# Substitutions in an antibody Fv against a bacterial DUF86 domain-containing protein

The target is a bacterial DUF86 domain-containing protein, possibly a single domain of it: MDTVQKLAEISSRLEHIENAAEWIAKQTVHTDNALSQTGTLICAVADDLRERMYNLVRELEKYNYYRNTYH

The starting Fv, numbered sequentially along each chain (H: marks heavy, L: light, and target residues have no prefix): VH: EVQLVESGGGVVQPGRSLRLSCAASGFTSSFGIMHWVRQAPGKGLEWVAVINRKSKLIYYADSVKGRFTISRDNSKSTLYLQMNNLRAEDTAVYYCARLKLLVSSDGSSFFLALAYWGQGTLVTVSS VL: QSVLTQPPSVSAAPGQKVTISCSGSSSNFGGASVSWYQQLPGTAPKLLIYDNSNRPSGIPDRFSGSKSGTSATLGITGLQTGDEADYYCGTFDLPFLNAVFGGGTKLTVL

Computed backbone of the complex, before any changes:
């Protein structure tokens, strides 16, 4: 449970990074193209990592359900 | 298994509206950055629109700007394209596609590509 | 709308090699990584090559890619009749995430 909660918190923090990068990309698109492109790439990385973390949390929840049901 | 299935295509008269859907299945989380790409009969691929996961980054091709609206409902894993004031030039097969971050084999570089595509839905705009 | 130029068609016999070119200008092609998509008749496009030369899992090594300056090349060796398809190069116009495609090349295997 603590491990699942910690992984879920990390996934939530990745979402915050994605949101911040989205905002930077949008706010700078007409004033600093290089910064805007950087924001877009950070969004893509954060989105990929968040997907990977979500899958890991789901697998741990399956393991915990099995153990608690048949333990 | 990740799959994308478009629906809502059909025959409509010019000036009318149509709403396309793209249902995502096999995803274990929200389906990230999504695109609509269209292909007129006998022609090449034309990018139409993009939307990110939170609907905060939304962009359109000039040919559809002001007439088409991309949207999504993440609780239903569904992407939408609302097409208003349709023209004959909008006649095409419409694909939804997912943008993915791909990593080089040595892990040193990251790249963007449209890695997943649906099978498309045909929209015909004729009188 | 296409800013990337491809030959409209290429052909070769089974077992042979073919190359398909994709060219742009330094102002609209430089710095961007190039992807290639295969569209078999009556089907959706499929990612074939990303970042100029990398193959996704499941793509055989007889498909190869390269990029030099404003030109990219898809190579196909050991041609099979099942390779008859349209081939598109593509890139992204960051930061807008606009996808940009070439006009497509029809491959005929004679």

All structures and binding effects here are computed, and would need experiments to confirm them.

1. After H:Arg53Ile, the binder is predicted to hold the target more loosely than the starting design does. In CDR-H2, H:Arg53 forms salt bridges with Glu15, Glu18 and Asp47, despite lying near the like-charged Arg50. Isoleucine offers these acids no charge, and the variant yields no reliable model of the complex. The starting design remains the current lead.

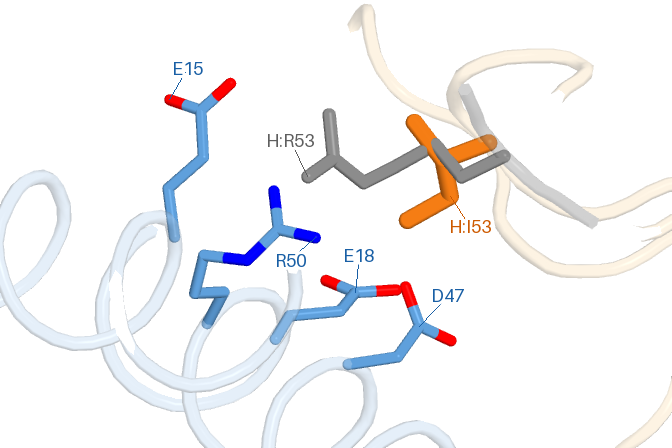
H:Arg53Ile near Glu15, Glu18, Asp47 and Arg50, with the old side chain gray, the new one orange and target residues blue. Each close-up shows one of several predicted models, with close polar atoms joined by dashes; some don't hold up in repeat predictions, and the text doesn't count them.

2. Once H:Lys54Arg is made, the predicted interaction is greatly strengthened. The lysine contacts only Glu15. Arginine keeps that salt bridge, adds one to Glu22, hydrogen-bonds to Asn19 and packs along Glu18, Asn19 and Glu22. Its broad guanidinium group probably spans this stretch of helix better than a single amino group can. This variant becomes the current lead.

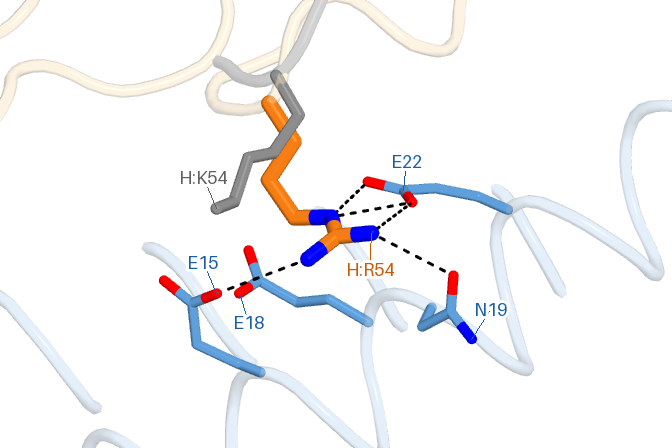
H:Lys54Arg with Glu15, Glu18, Asn19 and Glu22.

3. For H:Arg54Gln, the prediction is weaker binding than the current lead. Glutamine hydrogen-bonds to Asn19 and Glu22 but cannot form arginine's salt bridges, and H:Lys100 also loses its bridge to Glu51. Even with a new contact between H:Leu57 and Cys43, neutral hydrogen bonding seems a poor replacement for charge. H:Arg54 stays.

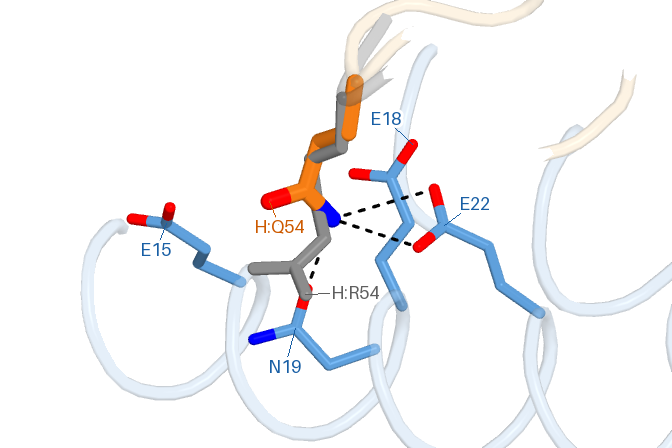
H:Arg54Gln with Glu15, Glu18, Asn19 and Glu22.

4. It would seem that H:Leu57Met leaves predicted affinity lower. This CDR-H2 leucine rests against Glu22, Ala25 and Lys26, and methionine trades Ala25 for Thr40. Contacts appear elsewhere, including H:Leu101 with Ala44, so the contacts alone do not explain the decline. Compact, branched leucine may simply fit better, and it is retained.

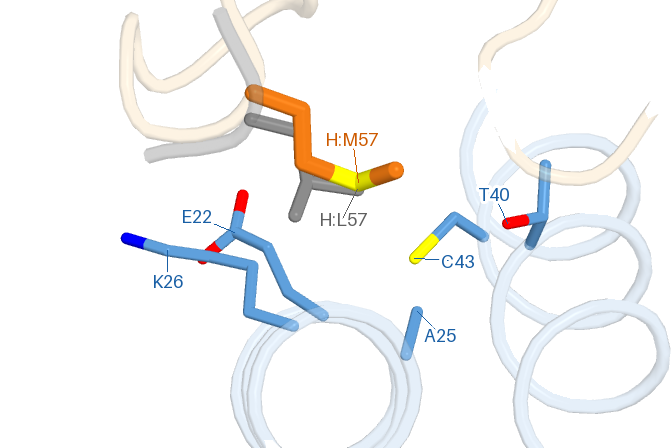
H:Leu57Met with Glu22, Ala25, Lys26, Thr40 and Cys43.

5. With H:Thr28Asp, the binder is expected to hold on about as tightly as the current lead. The CDR-H1 threonine only grazes Glu51, Tyr54 and Arg58. Aspartate puts a negative charge near Glu51, but such a loosely engaged position apparently tolerates the repulsion. The substitution is not carried forward.

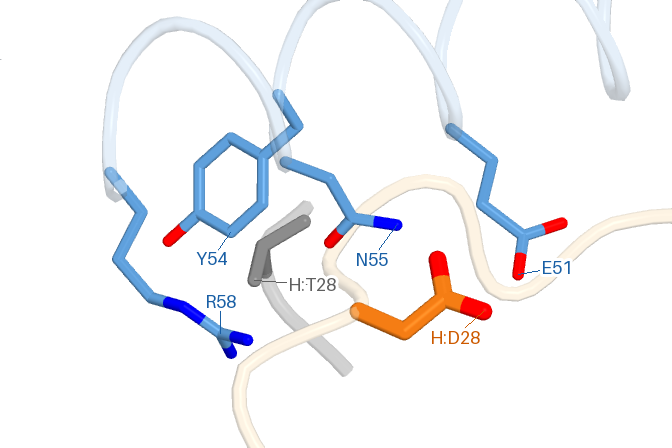
H:Thr28Asp with Glu51, Tyr54, Asn55 and Arg58.

6. Once H:Lys56Asn is made, the modelled interaction is undermined. The CDR-H2 lysine packs against Glu22, whereas asparagine hydrogen-bonds to it and, through its backbone, to Lys26. Meanwhile, H:Ile33 loses contact with Ala44 and H:Leu57 with Ala25. The new hydrogen bonds probably fail to repay the lost packing, and lysine stays.

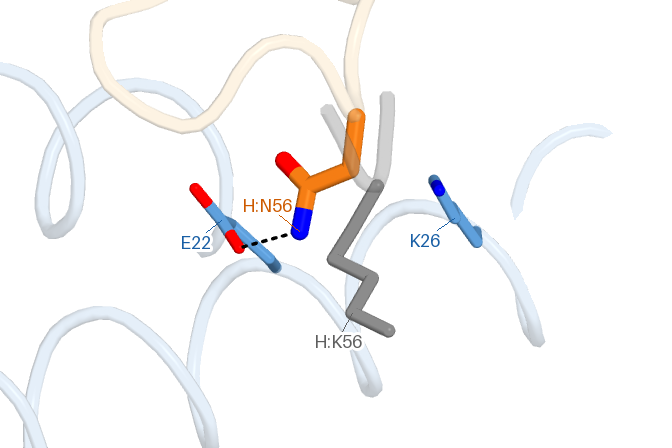
H:Lys56Asn with Glu22 and Lys26.

7. For H:Arg54Ile, computed binding is far weaker than in the current lead, and no dependable pose emerges. Isoleucine can reproduce neither the salt bridges to Glu15 and Glu22 nor the hydrogen bond to Asn19. That may explain why it costs more than glutamine, which retains some polar contact.

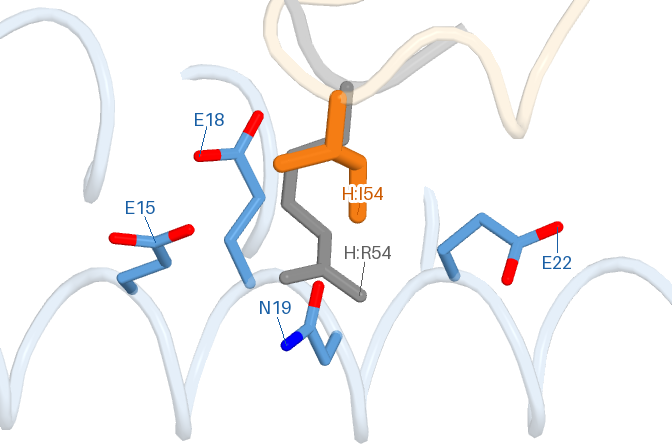
H:Arg54Ile with Glu15, Glu18, Asn19 and Glu22.

8. H:Arg53Ser appears to lower predicted affinity. Serine hydrogen-bonds to Asp47 but gives up the salt bridges to Glu15 and Glu18 and the packing against Arg50. Together with the isoleucine variant, this suggests that reaching the acids is worth the repulsion from Arg50. H:Arg53 is kept.

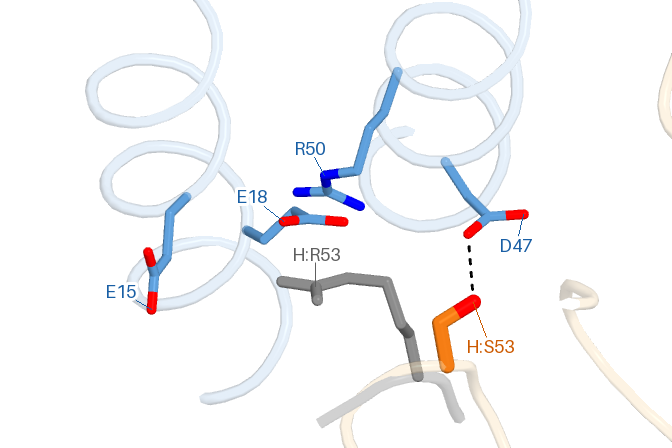
H:Arg53Ser with Glu15, Glu18, Asp47 and Arg50.

9. After H:Ile33Pro, the predicted grip on the target is about the same. The CDR-H1 isoleucine packs against Ala44, while proline merely brushes Asp47. H:Phe31 gains a contact with Glu51, which may offset the loss. The current lead is unchanged.

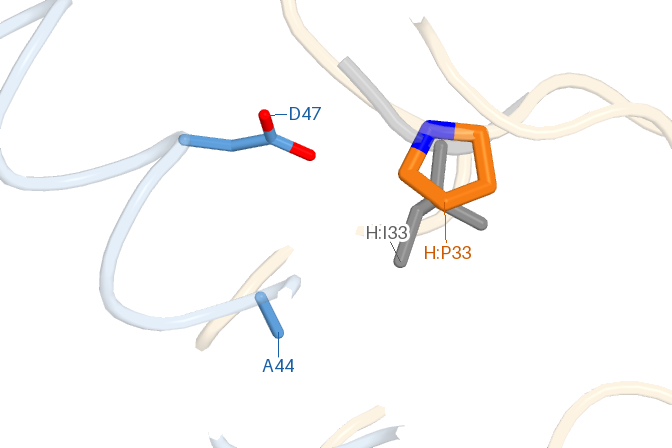
H:Ile33Pro with Ala44 and Asp47.

10. Once L:Phe92Tyr is made, the computed interaction is strengthened. Neither side chain at this CDR-L3 position touches the target consistently. However, H:Leu112 now packs against Ala44, L:Phe96 meets His30, and the L:Leu94 backbone hydrogen-bonds to Thr40. The added hydroxyl may act indirectly, by adjusting how the loops sit. This variant becomes the current lead.

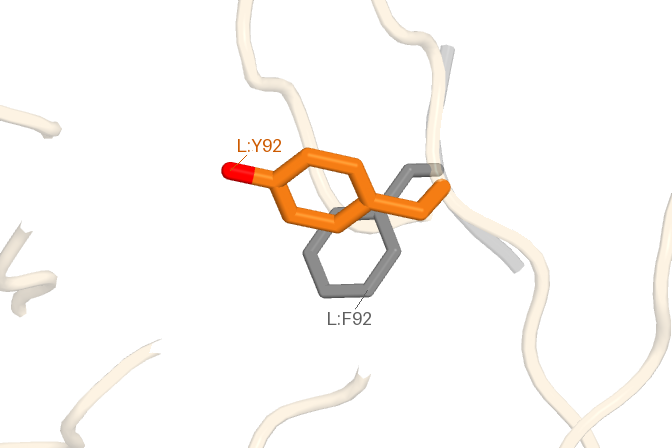
L:Phe92Tyr, with no target residue close enough to be drawn.

11. For H:Leu57Tyr, the prediction is much weaker binding than the current lead. Leucine's contacts with Glu22, Ala25 and Lys26 give way to a complex that cannot be modelled with confidence. A rigid phenol ring is plausibly too bulky for this spot against the helix, so leucine stays.

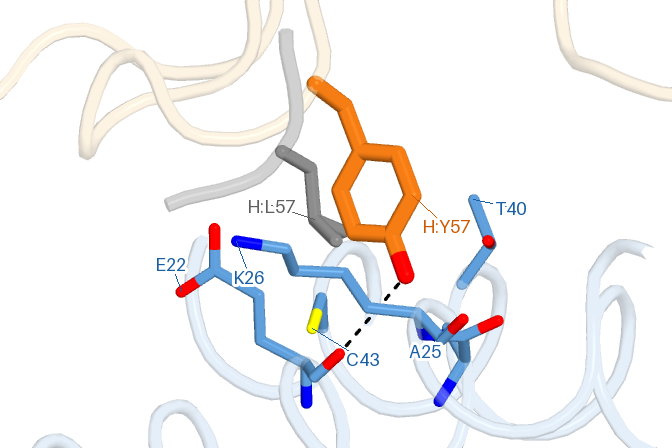
H:Leu57Tyr with Glu22, Ala25, Lys26, Thr40 and Cys43.

12. It would seem that H:Lys56Phe leaves predicted affinity where it was. Phenylalanine preserves lysine's packing against Glu22 and extends it to Trp23 and Lys26. Set beside the asparagine variant, this suggests that the position needs packing surface more than positive charge. With no gain, the current lead keeps lysine.

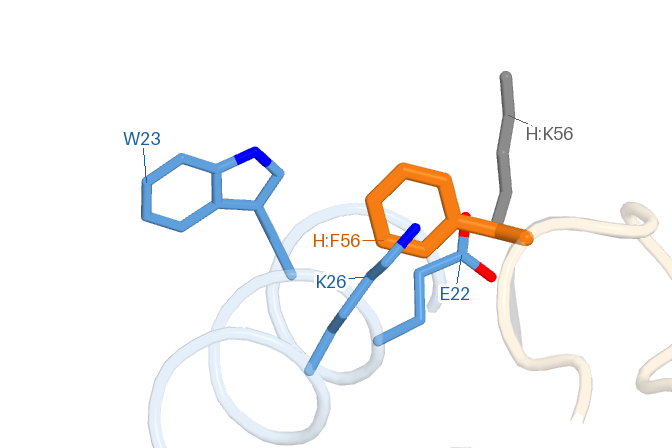
H:Lys56Phe with Glu22, Trp23 and Lys26.

13. After L:Pro95Gln, the binder is predicted to hold on about as tightly as the current lead. The CDR-L3 proline packs against Asn33 and Gln37. Glutamine loses Gln37 but hydrogen-bonds to Asn33 and the Val29 backbone, while H:Phe27 gains contact with Tyr54. The exchange appears to be even, and proline is retained.

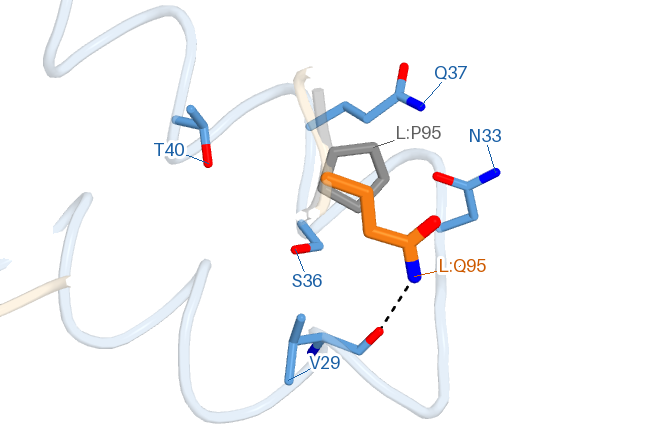
L:Pro95Gln with Val29, Asn33, Ser36, Gln37 and Thr40.

14. Once H:Leu57Phe is made, the predicted interaction is severely undermined, and no trustworthy pose remains. Phenylalanine lacks tyrosine's hydroxyl yet fares similarly. The ring itself is therefore the likely obstacle where leucine fits against Glu22, Ala25 and Lys26, and leucine is kept.

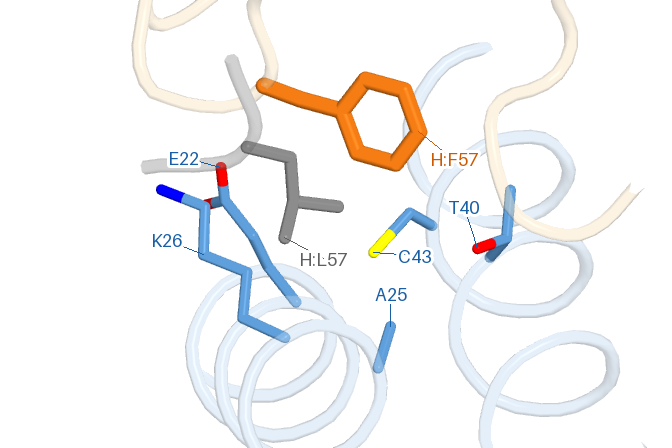
H:Leu57Phe with Glu22, Ala25, Lys26, Thr40 and Cys43.

15. For H:Arg54Asp, computed binding falls far below the current lead, with no settled placement on the target. Arginine pairs with Glu15 and Glu22 and lies along Glu18, so aspartate would probably be repelled here. The variants at this position consistently favor a long, positive side chain, and arginine stays.

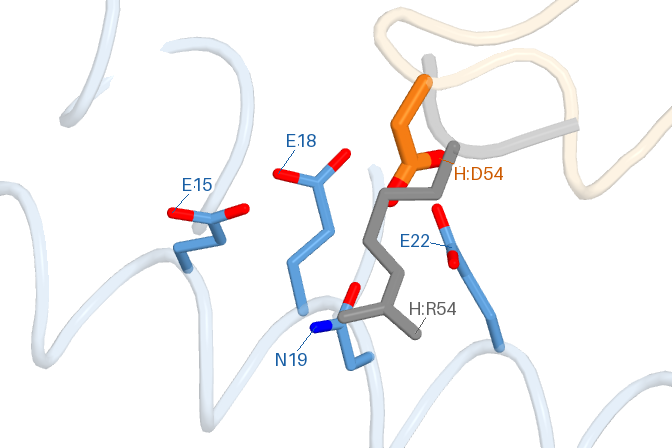
H:Arg54Asp with Glu15, Glu18, Asn19 and Glu22.

16. L:Leu94Gly appears to raise predicted affinity. The CDR-L3 leucine packs against Gln37 and makes a backbone hydrogen bond to Thr40, whereas glycine's backbone bonds to Gln37. H:Arg53 regains its salt bridge to Asp47, H:Leu57 reaches Thr40 and H:Leu101 meets Ala44. In exchange, H:Lys100 loses its bridge to Asp48, H:Ile33 its backbone bond to Asp47, and H:Arg54 its packing against Asn19. A smaller, more flexible residue may let the whole Fv settle more favorably. This variant becomes the current lead.

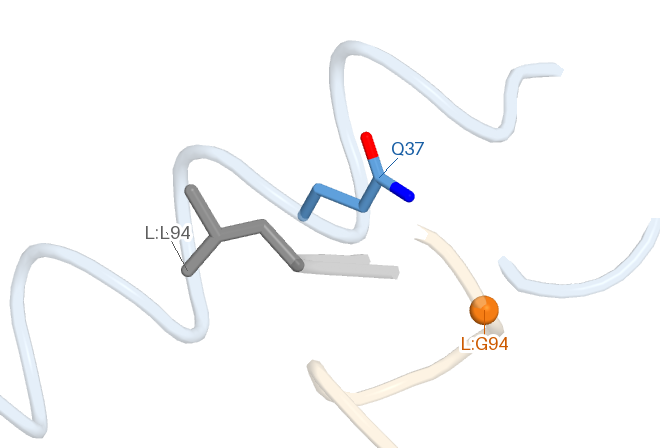
L:Leu94Gly with Gln37, showing the old binder laid onto the new pose.

17. After H:Phe110Gln, the binder is expected to hold the target about as tightly as the current lead. The CDR-H3 phenylalanine packs against Val45, while glutamine makes no lasting contact. H:Leu112 picks up Leu41 and Ala44, and H:Leu101 trades Ala44 for Asp48, so nearby leucines may compensate. The substitution is not adopted.

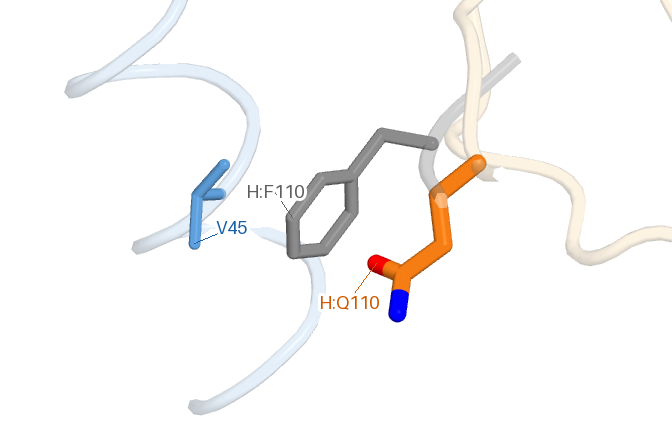
H:Phe110Gln with Val45.

The best design carries H:Lys54Arg, L:Phe92Tyr and L:Leu94Gly. It is predicted to bind far better than the starting design, although its modelled interface is only moderately certain.

Its sequence is: VH: EVQLVESGGGVVQPGRSLRLSCAASGFTSSFGIMHWVRQAPGKGLEWVAVINRRSKLIYYADSVKGRFTISRDNSKSTLYLQMNNLRAEDTAVYYCARLKLLVSSDGSSFFLALAYWGQGTLVTVSS VL: QSVLTQPPSVSAAPGQKVTISCSGSSSNFGGASVSWYQQLPGTAPKLLIYDNSNRPSGIPDRFSGSKSGTSATLGITGLQTGDEADYYCGTYDGPFLNAVFGGGTKLTVL

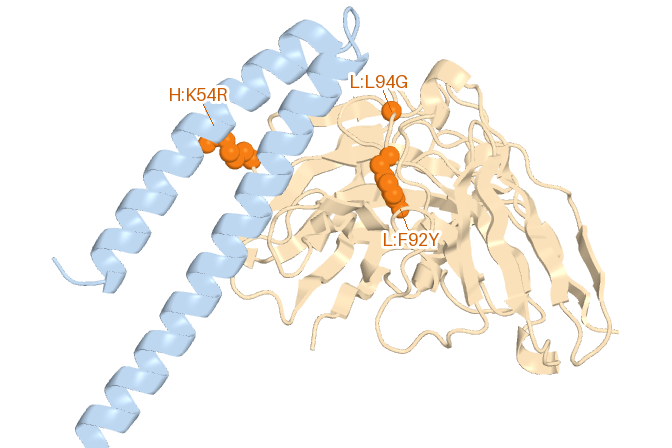
The final complex, with the target pale blue, the binder pale orange and the side chains that differ from the start as orange spheres.

Against this target, the predictions favor long, positive side chains facing the acidic helical surface. H:Arg53 pairs with Glu15, Glu18 and Asp47, and H:Arg54 pairs with Glu22 while packing against Glu18. H:Arg98 and H:Lys100 engage Glu51, though neither was varied. Beside the arginines, H:Leu57 supplies a compact aliphatic fit against Glu22, Ala25, Lys26 and Thr40, and H:56 accepts lysine or phenylalanine for packing.

In CDR-L3, the predictions favor glycine at L:94, with its backbone bonded to Gln37, and tyrosine at L:92, probably for indirect reasons. The unvaried L:Phe96 and L:Leu97 add packing around Val29 and Leu41, respectively. H:28, H:33, L:95 and H:110 each tolerate the one substitution tried, without gain. The changes to avoid, by these predictions, are removing the positive charge at H:53 or H:54, placing an acid at H:54, shortening H:56 to asparagine, and giving H:57 methionine or, above all, an aromatic ring.